# Fitting a helical minibinder to a Pseudomonas DUF6957 protein

How can helices grip a surface built mostly from β-strands, where oily side chains lie among charged ones? Covering the oily groups releases water, but burying a charge without a partner costs energy. That was the problem posed by our target, a DUF6957 family protein from the Pseudomonas aeruginosa group. Every structure and outcome here was computed, with binding judged from predicted complexes and never measured.

Target sequence: MEITIVNSKGLSSVDEALKYCEEQSFTKPFCVVQDWQVFEDKNQDIRNDKDIQPYALHARKILYESSSGGGRQTRTIAGVYLVSGPNPFTFETKDTVYILVGAGEIFYFS

Starting binder, 70 residues: QREEERREDLKTLQTEADQLGPSAKAVIKRLIAELLAEAEEDEDEDEDYDISRALSFIRFIIRKLRRKQQ

The binder's second and third helices faced the target. Each step changed the binder alone, starting from the best design so far.

## 1. Ser23Tyr

The predicted affinity conferred by Ser23Tyr trailed that of the starting design. In helix 2, the serine had only grazed target Glu2 and Ile3. With tyrosine, the model could not place the binder reliably. Perhaps the ring lacked room, but there were no trustworthy contacts to check. The serine stayed.

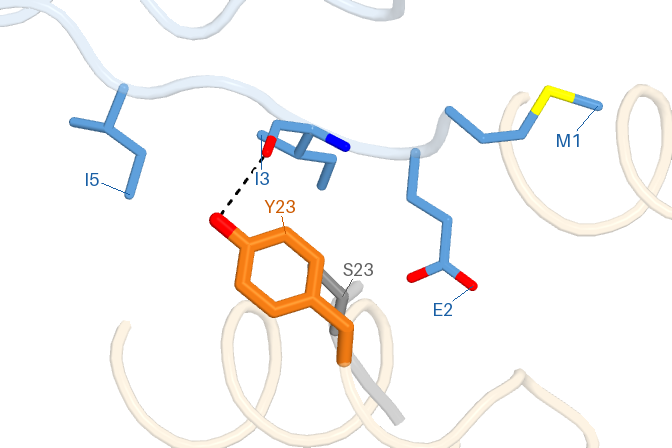
Ser23Tyr near target Met1, Glu2, Ile3 and Ile5, with the old side chain gray, the new one orange and target residues blue, as in all close-ups. The close-ups each come from a single predicted structure, whose polar contacts are dashed; only those that persist from model to model count as bonds in the text.

## 2. Glu47Arg + Asp50Leu + Phe57Tyr

Glu47Arg + Asp50Leu + Phe57Tyr likely made a looser binder than the starting design. Within helix 3, Glu47 and Asp50 had made little or no contact, whereas Phe57 had nestled among target Gln37, Phe39, Ala56, Leu57, His58 and Thr76. No dependable complex emerged, so no single change could be blamed, and none was kept.

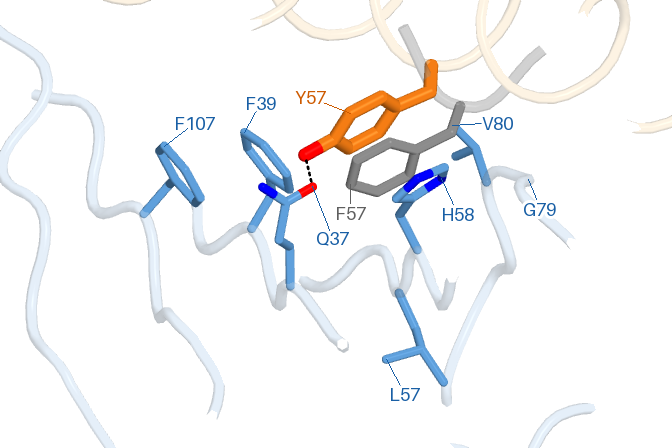
Phe57Tyr with target Gln37, Phe39, Leu57 and His58.

## 3. Lys64Tyr

From what the model said, Lys64Tyr likely enhanced binding. This helix 3 lysine had hydrogen-bonded to target Gln44 and the backbone of Gln53. Tyrosine instead lay against target Phe39, Asp41, Ile52 and Pro54 and hydrogen-bonded to Asp41. A ring tipped with a hydroxyl plausibly suited this mixed patch, covering carbon while satisfying an acid. This became the best design so far.

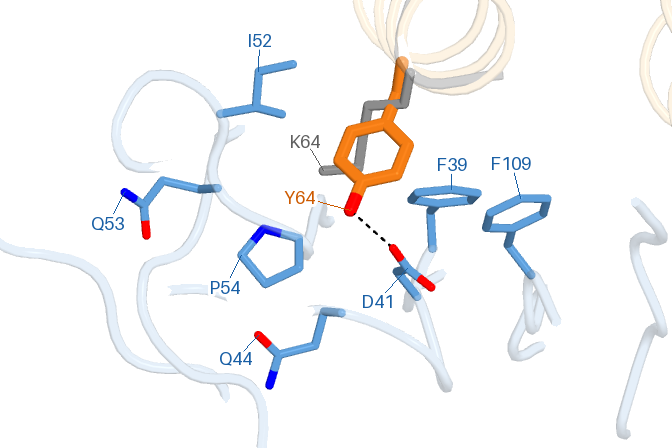
Lys64Tyr with target Phe39, Asp41, Gln44, Ile52 and Pro54.

## 4. Glu3Pro + Asp46Glu + Lys68Arg

The computed affinity with Glu3Pro + Asp46Glu + Lys68Arg exceeded that of the best design so far. Binder positions 3 and 46 made no lasting contact before or after. Late in helix 3, Arg68 preserved the lysine's salt bridge to target Asp41 and contact with Phe109, and also reached Ile46. Its broad, flat guanidinium offered a plausible explanation, though it was not tested alone. All three changes were carried forward.

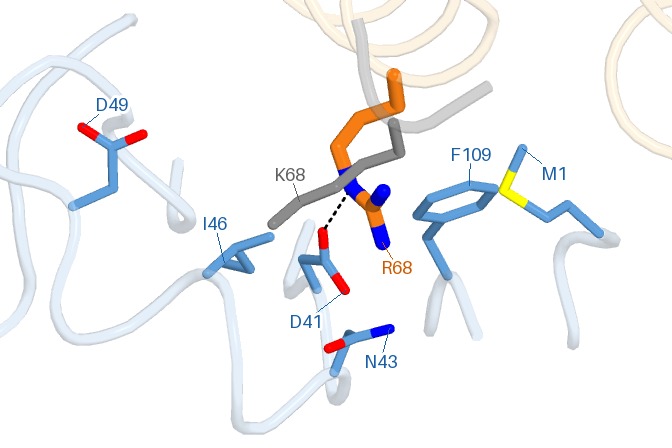
Lys68Arg with target Asp41, Ile46 and Phe109.

## 5. Phe57Tyr

Phe57Tyr, now by itself, likely made the binder neither tighter nor looser. The ring kept most of its neighbours, exchanged target Phe39 for Phe107, and hydrogen-bonded to the backbone of Gln37. Binder Tyr49 also engaged target His58 and Arg60. The new bonds may merely have repaid the cost of stripping water from polar groups. Phenylalanine stayed.

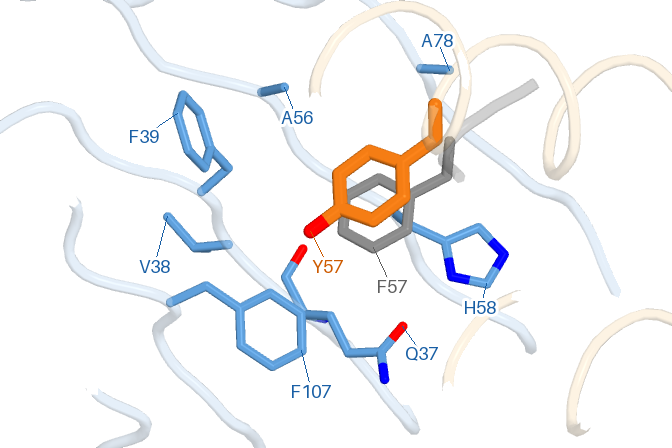
Phe57Tyr with target Gln37, Phe39, His58 and Phe107.

## 6. Glu46Asn + Glu47Pro + Phe57Tyr + Tyr64Ala

According to the model, Glu46Asn + Glu47Pro + Phe57Tyr + Tyr64Ala likely diminished binding greatly. The binder shifted, with Asn46 meeting target Thr74. Ala64 touched only target Phe109, abandoning the tyrosine's patch and its bond to Asp41. Since Tyr57 alone had been tolerated, suspicion fell on that loss and on Pro47, which could have distorted helix 3. The set was dropped.

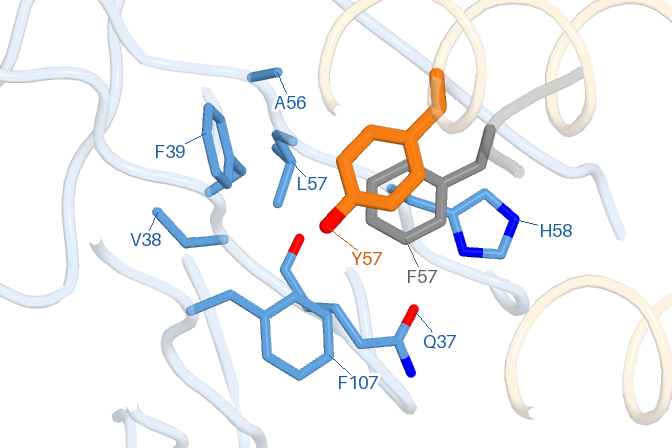
Phe57Tyr with target Phe39, Ala56, Leu57 and His58.

## 7. Ser23Arg + Glu47Phe + Phe60Val + Ile61Tyr

The affinity predicted for Ser23Arg + Glu47Phe + Phe60Val + Ile61Tyr fell far below that of the best design so far. Midway along helix 3, Phe60 had covered target Phe39, Tyr55, Ala56, Ala78 and Gly79; valine held none of them. Arg23 lacked the serine's hydrogen bond to the target Ile3 backbone. Tyr61 reached target Phe109 and Phe47 found Arg75, but the binder moved and helix 2 lost hydrophobic contacts. Nothing was retained.

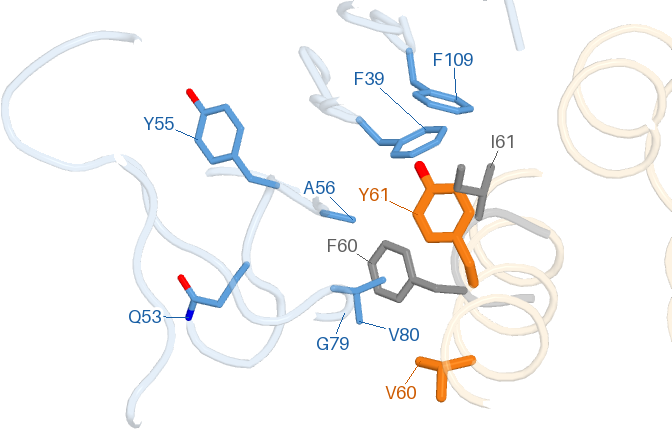
Phe60Val and Ile61Tyr with target Phe39, Tyr55, Ala56 and Phe109.

## 8. Arg53Val + Ile61Phe + Arg68Asp

Arg53Val + Ile61Phe + Arg68Asp likely made a much looser binder. In helix 3, Val53 lost the backbone hydrogen bond to target Thr76. Asp68 replaced a salt bridge with a negative charge beside target Asp41, presumably a repulsive pairing. Phe61 reached target Phe109, but the binder again shifted and shed helix 2 contacts. With several possible causes, the whole set was discarded.

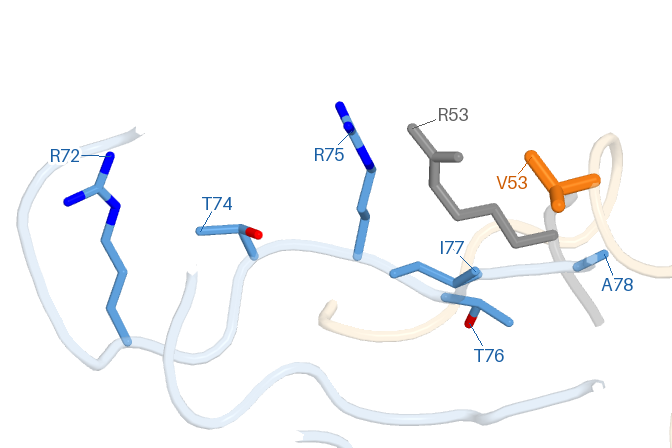
Arg53Val with target Thr74, Arg75 and Thr76.

## 9. Arg53Ala

The model indicated that Arg53Ala likely enhanced binding. Arginine had stretched along target Thr74, Arg75 and Thr76. Alanine touched less, yet kept the contact with Arg75 and the backbone hydrogen bond to Thr76. Removing a flexible positive side chain from beside a target arginine may have outweighed the lost surface. The change was adopted.

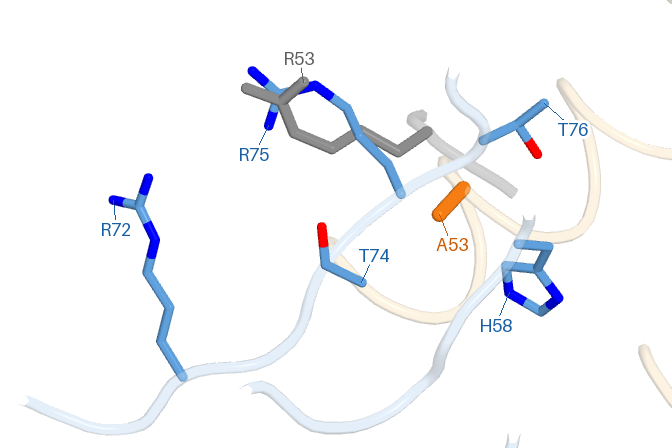
Arg53Ala with target Thr74, Arg75 and Thr76.

## 10. Glu38Tyr

The modelled affinity conferred by Glu38Tyr roughly equalled that of the best design so far. This helix 2 glutamate had formed a salt bridge with target Arg60. Tyrosine gave that up but still rested against the arginine. Aromatic rings can interact favorably with guanidinium groups, which may have compensated. Glutamate stayed.

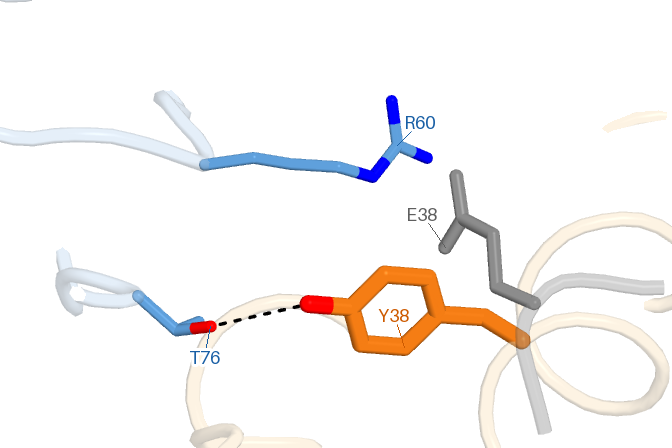
Glu38Tyr with target Arg60 and Thr76.

## 11. Leu31Phe

Leu31Phe likely made the binder far looser than the best design so far. From helix 2, leucine had just brushed target Gln37 and Phe107, and phenylalanine pressed against both. Meanwhile, binder Phe57 lost target Phe107, and binder Arg68 lost a salt bridge to target Asp45. The rigid ring apparently gained its contacts at the expense of others, and was rejected.

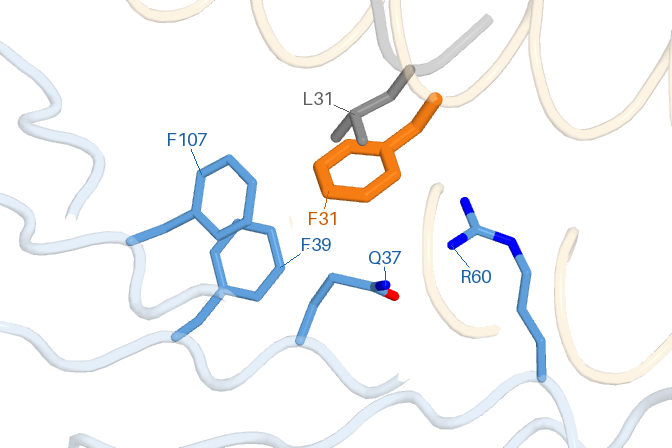
Leu31Phe with target Gln37, Phe39 and Phe107.

## 12. Arg30Phe + Leu31Phe + Asp50Gln + Phe57Asn

By the model's account, Arg30Phe + Leu31Phe + Asp50Gln + Phe57Asn likely diminished binding sharply. No credible arrangement was found. The set removed the charge that had paired binder Arg30 with target Glu105, took away the central ring at 57, and repeated Leu31Phe, already costly alone. Their shares could not be separated, and none was kept.

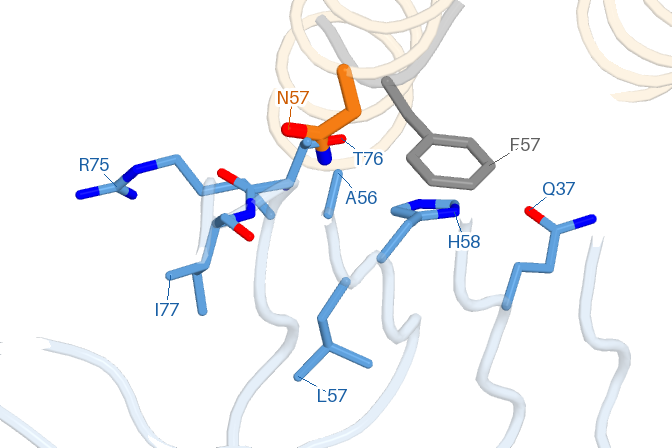
Phe57Asn, with the variant laid onto the earlier design's pose, near target Gln37, Ala56, Leu57 and His58.

## 13. Phe60Trp

The expected affinity with Phe60Trp about matched that of the best design so far. Tryptophan still covered target Phe39, Tyr55 and Ala56 but let go of Ala78, while binder Leu65 lost target Ile3. The site seemed to accommodate a larger ring without rewarding it, so Phe60 was left in place.

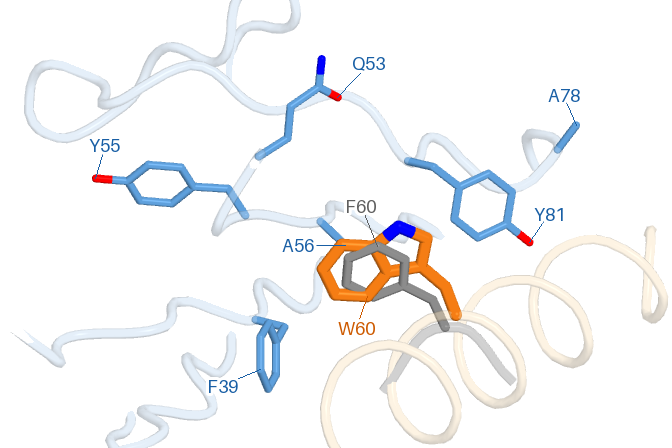
Phe60Trp with target Phe39, Tyr55, Ala56 and Ala78.

## 14. Ser23Asp + Leu31Lys + Ala53Leu + Leu65Met

Ser23Asp + Leu31Lys + Ala53Leu + Leu65Met likely left binding neither tighter nor looser. Asp23 lost the serine's hydrogen bond and sat near the like charge of target Glu2. Flexible Lys31 lay along target Ile5 and Phe107, taking over the Glu105 salt bridge from binder Arg30. Leu53 added target Thr74, while Met65 lost target Phe39. Gains and losses may have cancelled, and the set was not adopted.

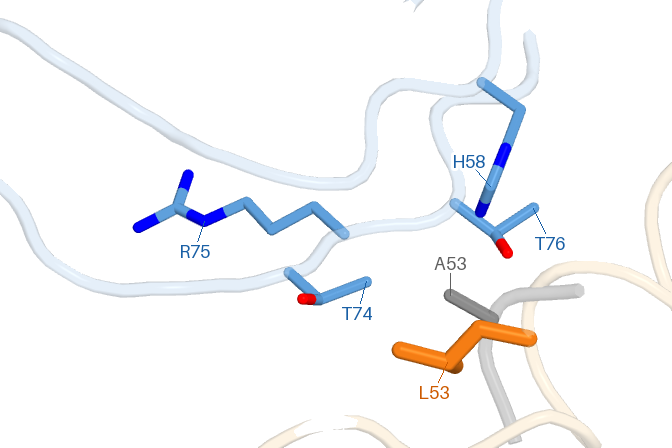
Ala53Leu with target Thr74, Arg75 and Thr76.

## 15. Tyr49Asp

From what the model said, Tyr49Asp likely had no effect on binding. Neither side chain held a steady target contact from this helix 3 position, which probably explained the indifference. Binder Asp50 gained a hydrogen bond to target Thr74, while binder Arg30 slipped off Phe107. Tyrosine stayed.

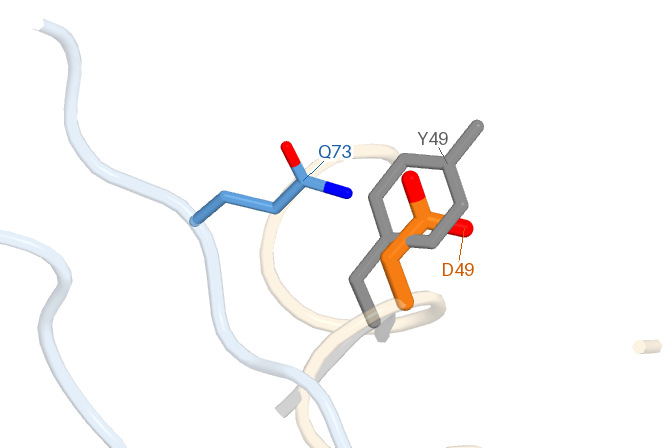
Tyr49Asp near target Gln73.

## 16. Phe60Tyr

The predicted affinity conferred by Phe60Tyr was level with that of the best design so far. Tyrosine hydrogen-bonded to the target Gln53 backbone and kept Ala56 and Ala78, but left Phe39 and Tyr55. Binder Arg67 gained a salt bridge to target Asp51. Polar gains seemingly offset lost hydrophobic contact, and the change was not kept.

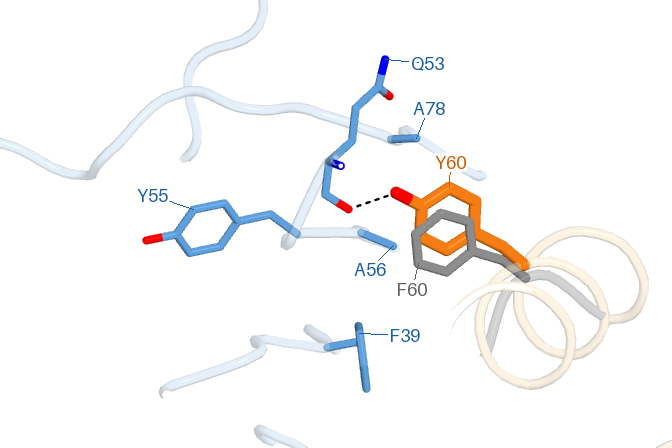
Phe60Tyr with target Phe39, Gln53, Ala56 and Ala78.

## 17. Glu34Pro + Glu47Gln + Asp50Met + Ile61Phe

Glu34Pro + Glu47Gln + Asp50Met + Ile61Phe likely made a far looser binder. Met50 reached target Thr74 and Phe61 added Phe109, but helix 2 lost contacts with target Ile3 and Ile5. Similar losses had accompanied both earlier rings at 61, suggesting that bulk there pried helix 2 away. Proline could also have bent that helix, so the cause remained uncertain. The set was dropped.

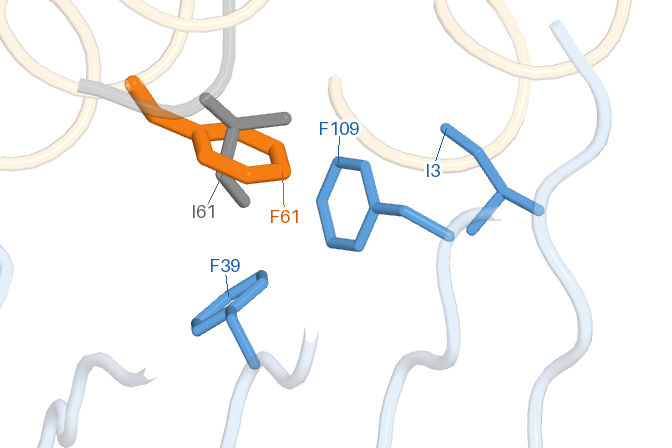
Ile61Phe with target Ile3, Phe39 and Phe109.

## 18. Glu47Lys + Asp50Thr + Ala53Asn + Phe60Trp

The model suggested that Glu47Lys + Asp50Thr + Ala53Asn + Phe60Trp likely enhanced binding. Asn53 kept the backbone bond to target Thr76 and lay against Thr74 and Thr76, leaving Arg75. Trp60 traded target Tyr55 for Gly79. Thr50 skimmed target Thr74, and Lys47 had no steady partner. Tryptophan alone had been neutral, so the gain presumably needed other changes, though the contacts did not reveal which. All four were carried forward.

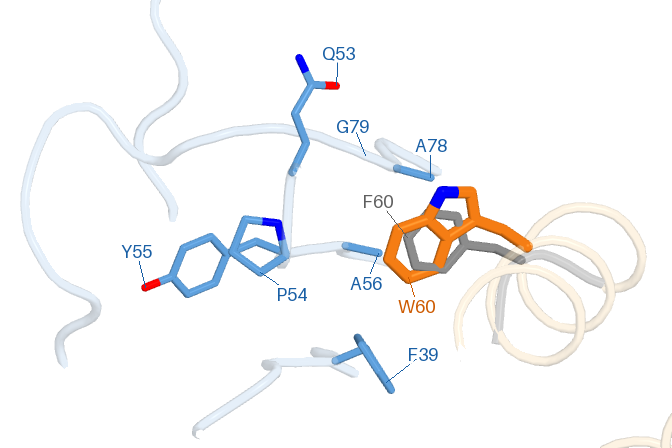
Phe60Trp with target Phe39, Ala56, Ala78 and Gly79.

## 19. Leu31Met + Glu34Asp + Phe57Asn

The computed affinity with Leu31Met + Glu34Asp + Phe57Asn trailed that of the best design so far by a wide margin. Asn57 held none of the phenylalanine's contacts. The binder shifted, Met31 moved from target Phe107 to Phe39 and His58, and Asp34 stayed peripheral. Losing the central ring was the likeliest cause, though it was not isolated. The set was rejected.

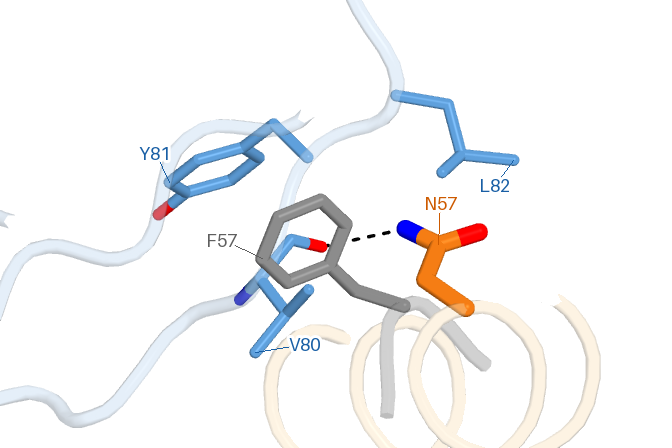
Phe57Asn, with the old binder laid onto the new pose, near target Val80, Tyr81 and Leu82.

## What this target wants from a binder

The best design overall came from step 18, with a confidently modelled interface and predicted binding far better than the start's. It carried Glu3Pro + Asp46Glu + Glu47Lys + Asp50Thr + Arg53Asn + Phe60Trp + Lys64Tyr + Lys68Arg.

Final sequence: QRPEERREDLKTLQTEADQLGPSAKAVIKRLIAELLAEAEEDEDEEKDYTISNALSFIRWIIRYLRRRQQ

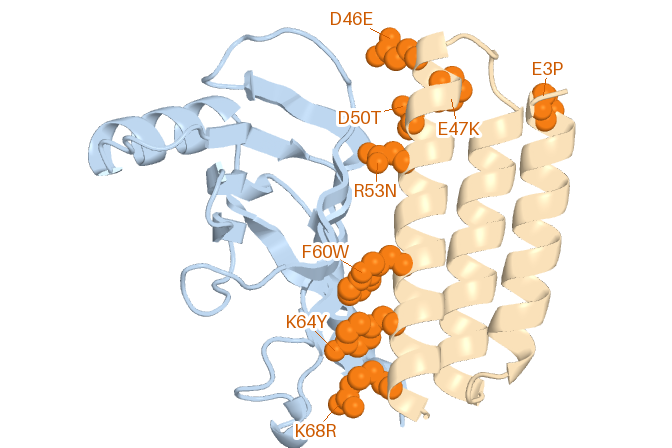
The final complex, with the target pale blue, the binder pale orange and side chains that differ from the start as orange spheres.

The predictions favored aromatic residues along binder helix 3, around target Phe39: phenylalanine or tyrosine at 57, either of those or tryptophan at 60, and tyrosine at 64, bonding to target Asp41. Aliphatic Ile61 and Leu65 completed that core. They favored a positive residue at 68, facing target Asp41 and Asp45. At 53, alanine was preferred to arginine, and asparagine served in the best combination, both keeping the backbone bond to target Thr76.

On helix 2, the favored designs used compact Ser23, Ala24, Val27 and Leu31 against target Ile3, Ile5 and Phe107, with Arg30 pairing with target Glu105.

The predictions argued against tyrosine at binder position 23 and phenylalanine at 31. Less certainly, since these came only in combinations, they disfavored rings at 61, small residues at 57, 60 or 64, an acid at 68, and prolines within the contacting helices.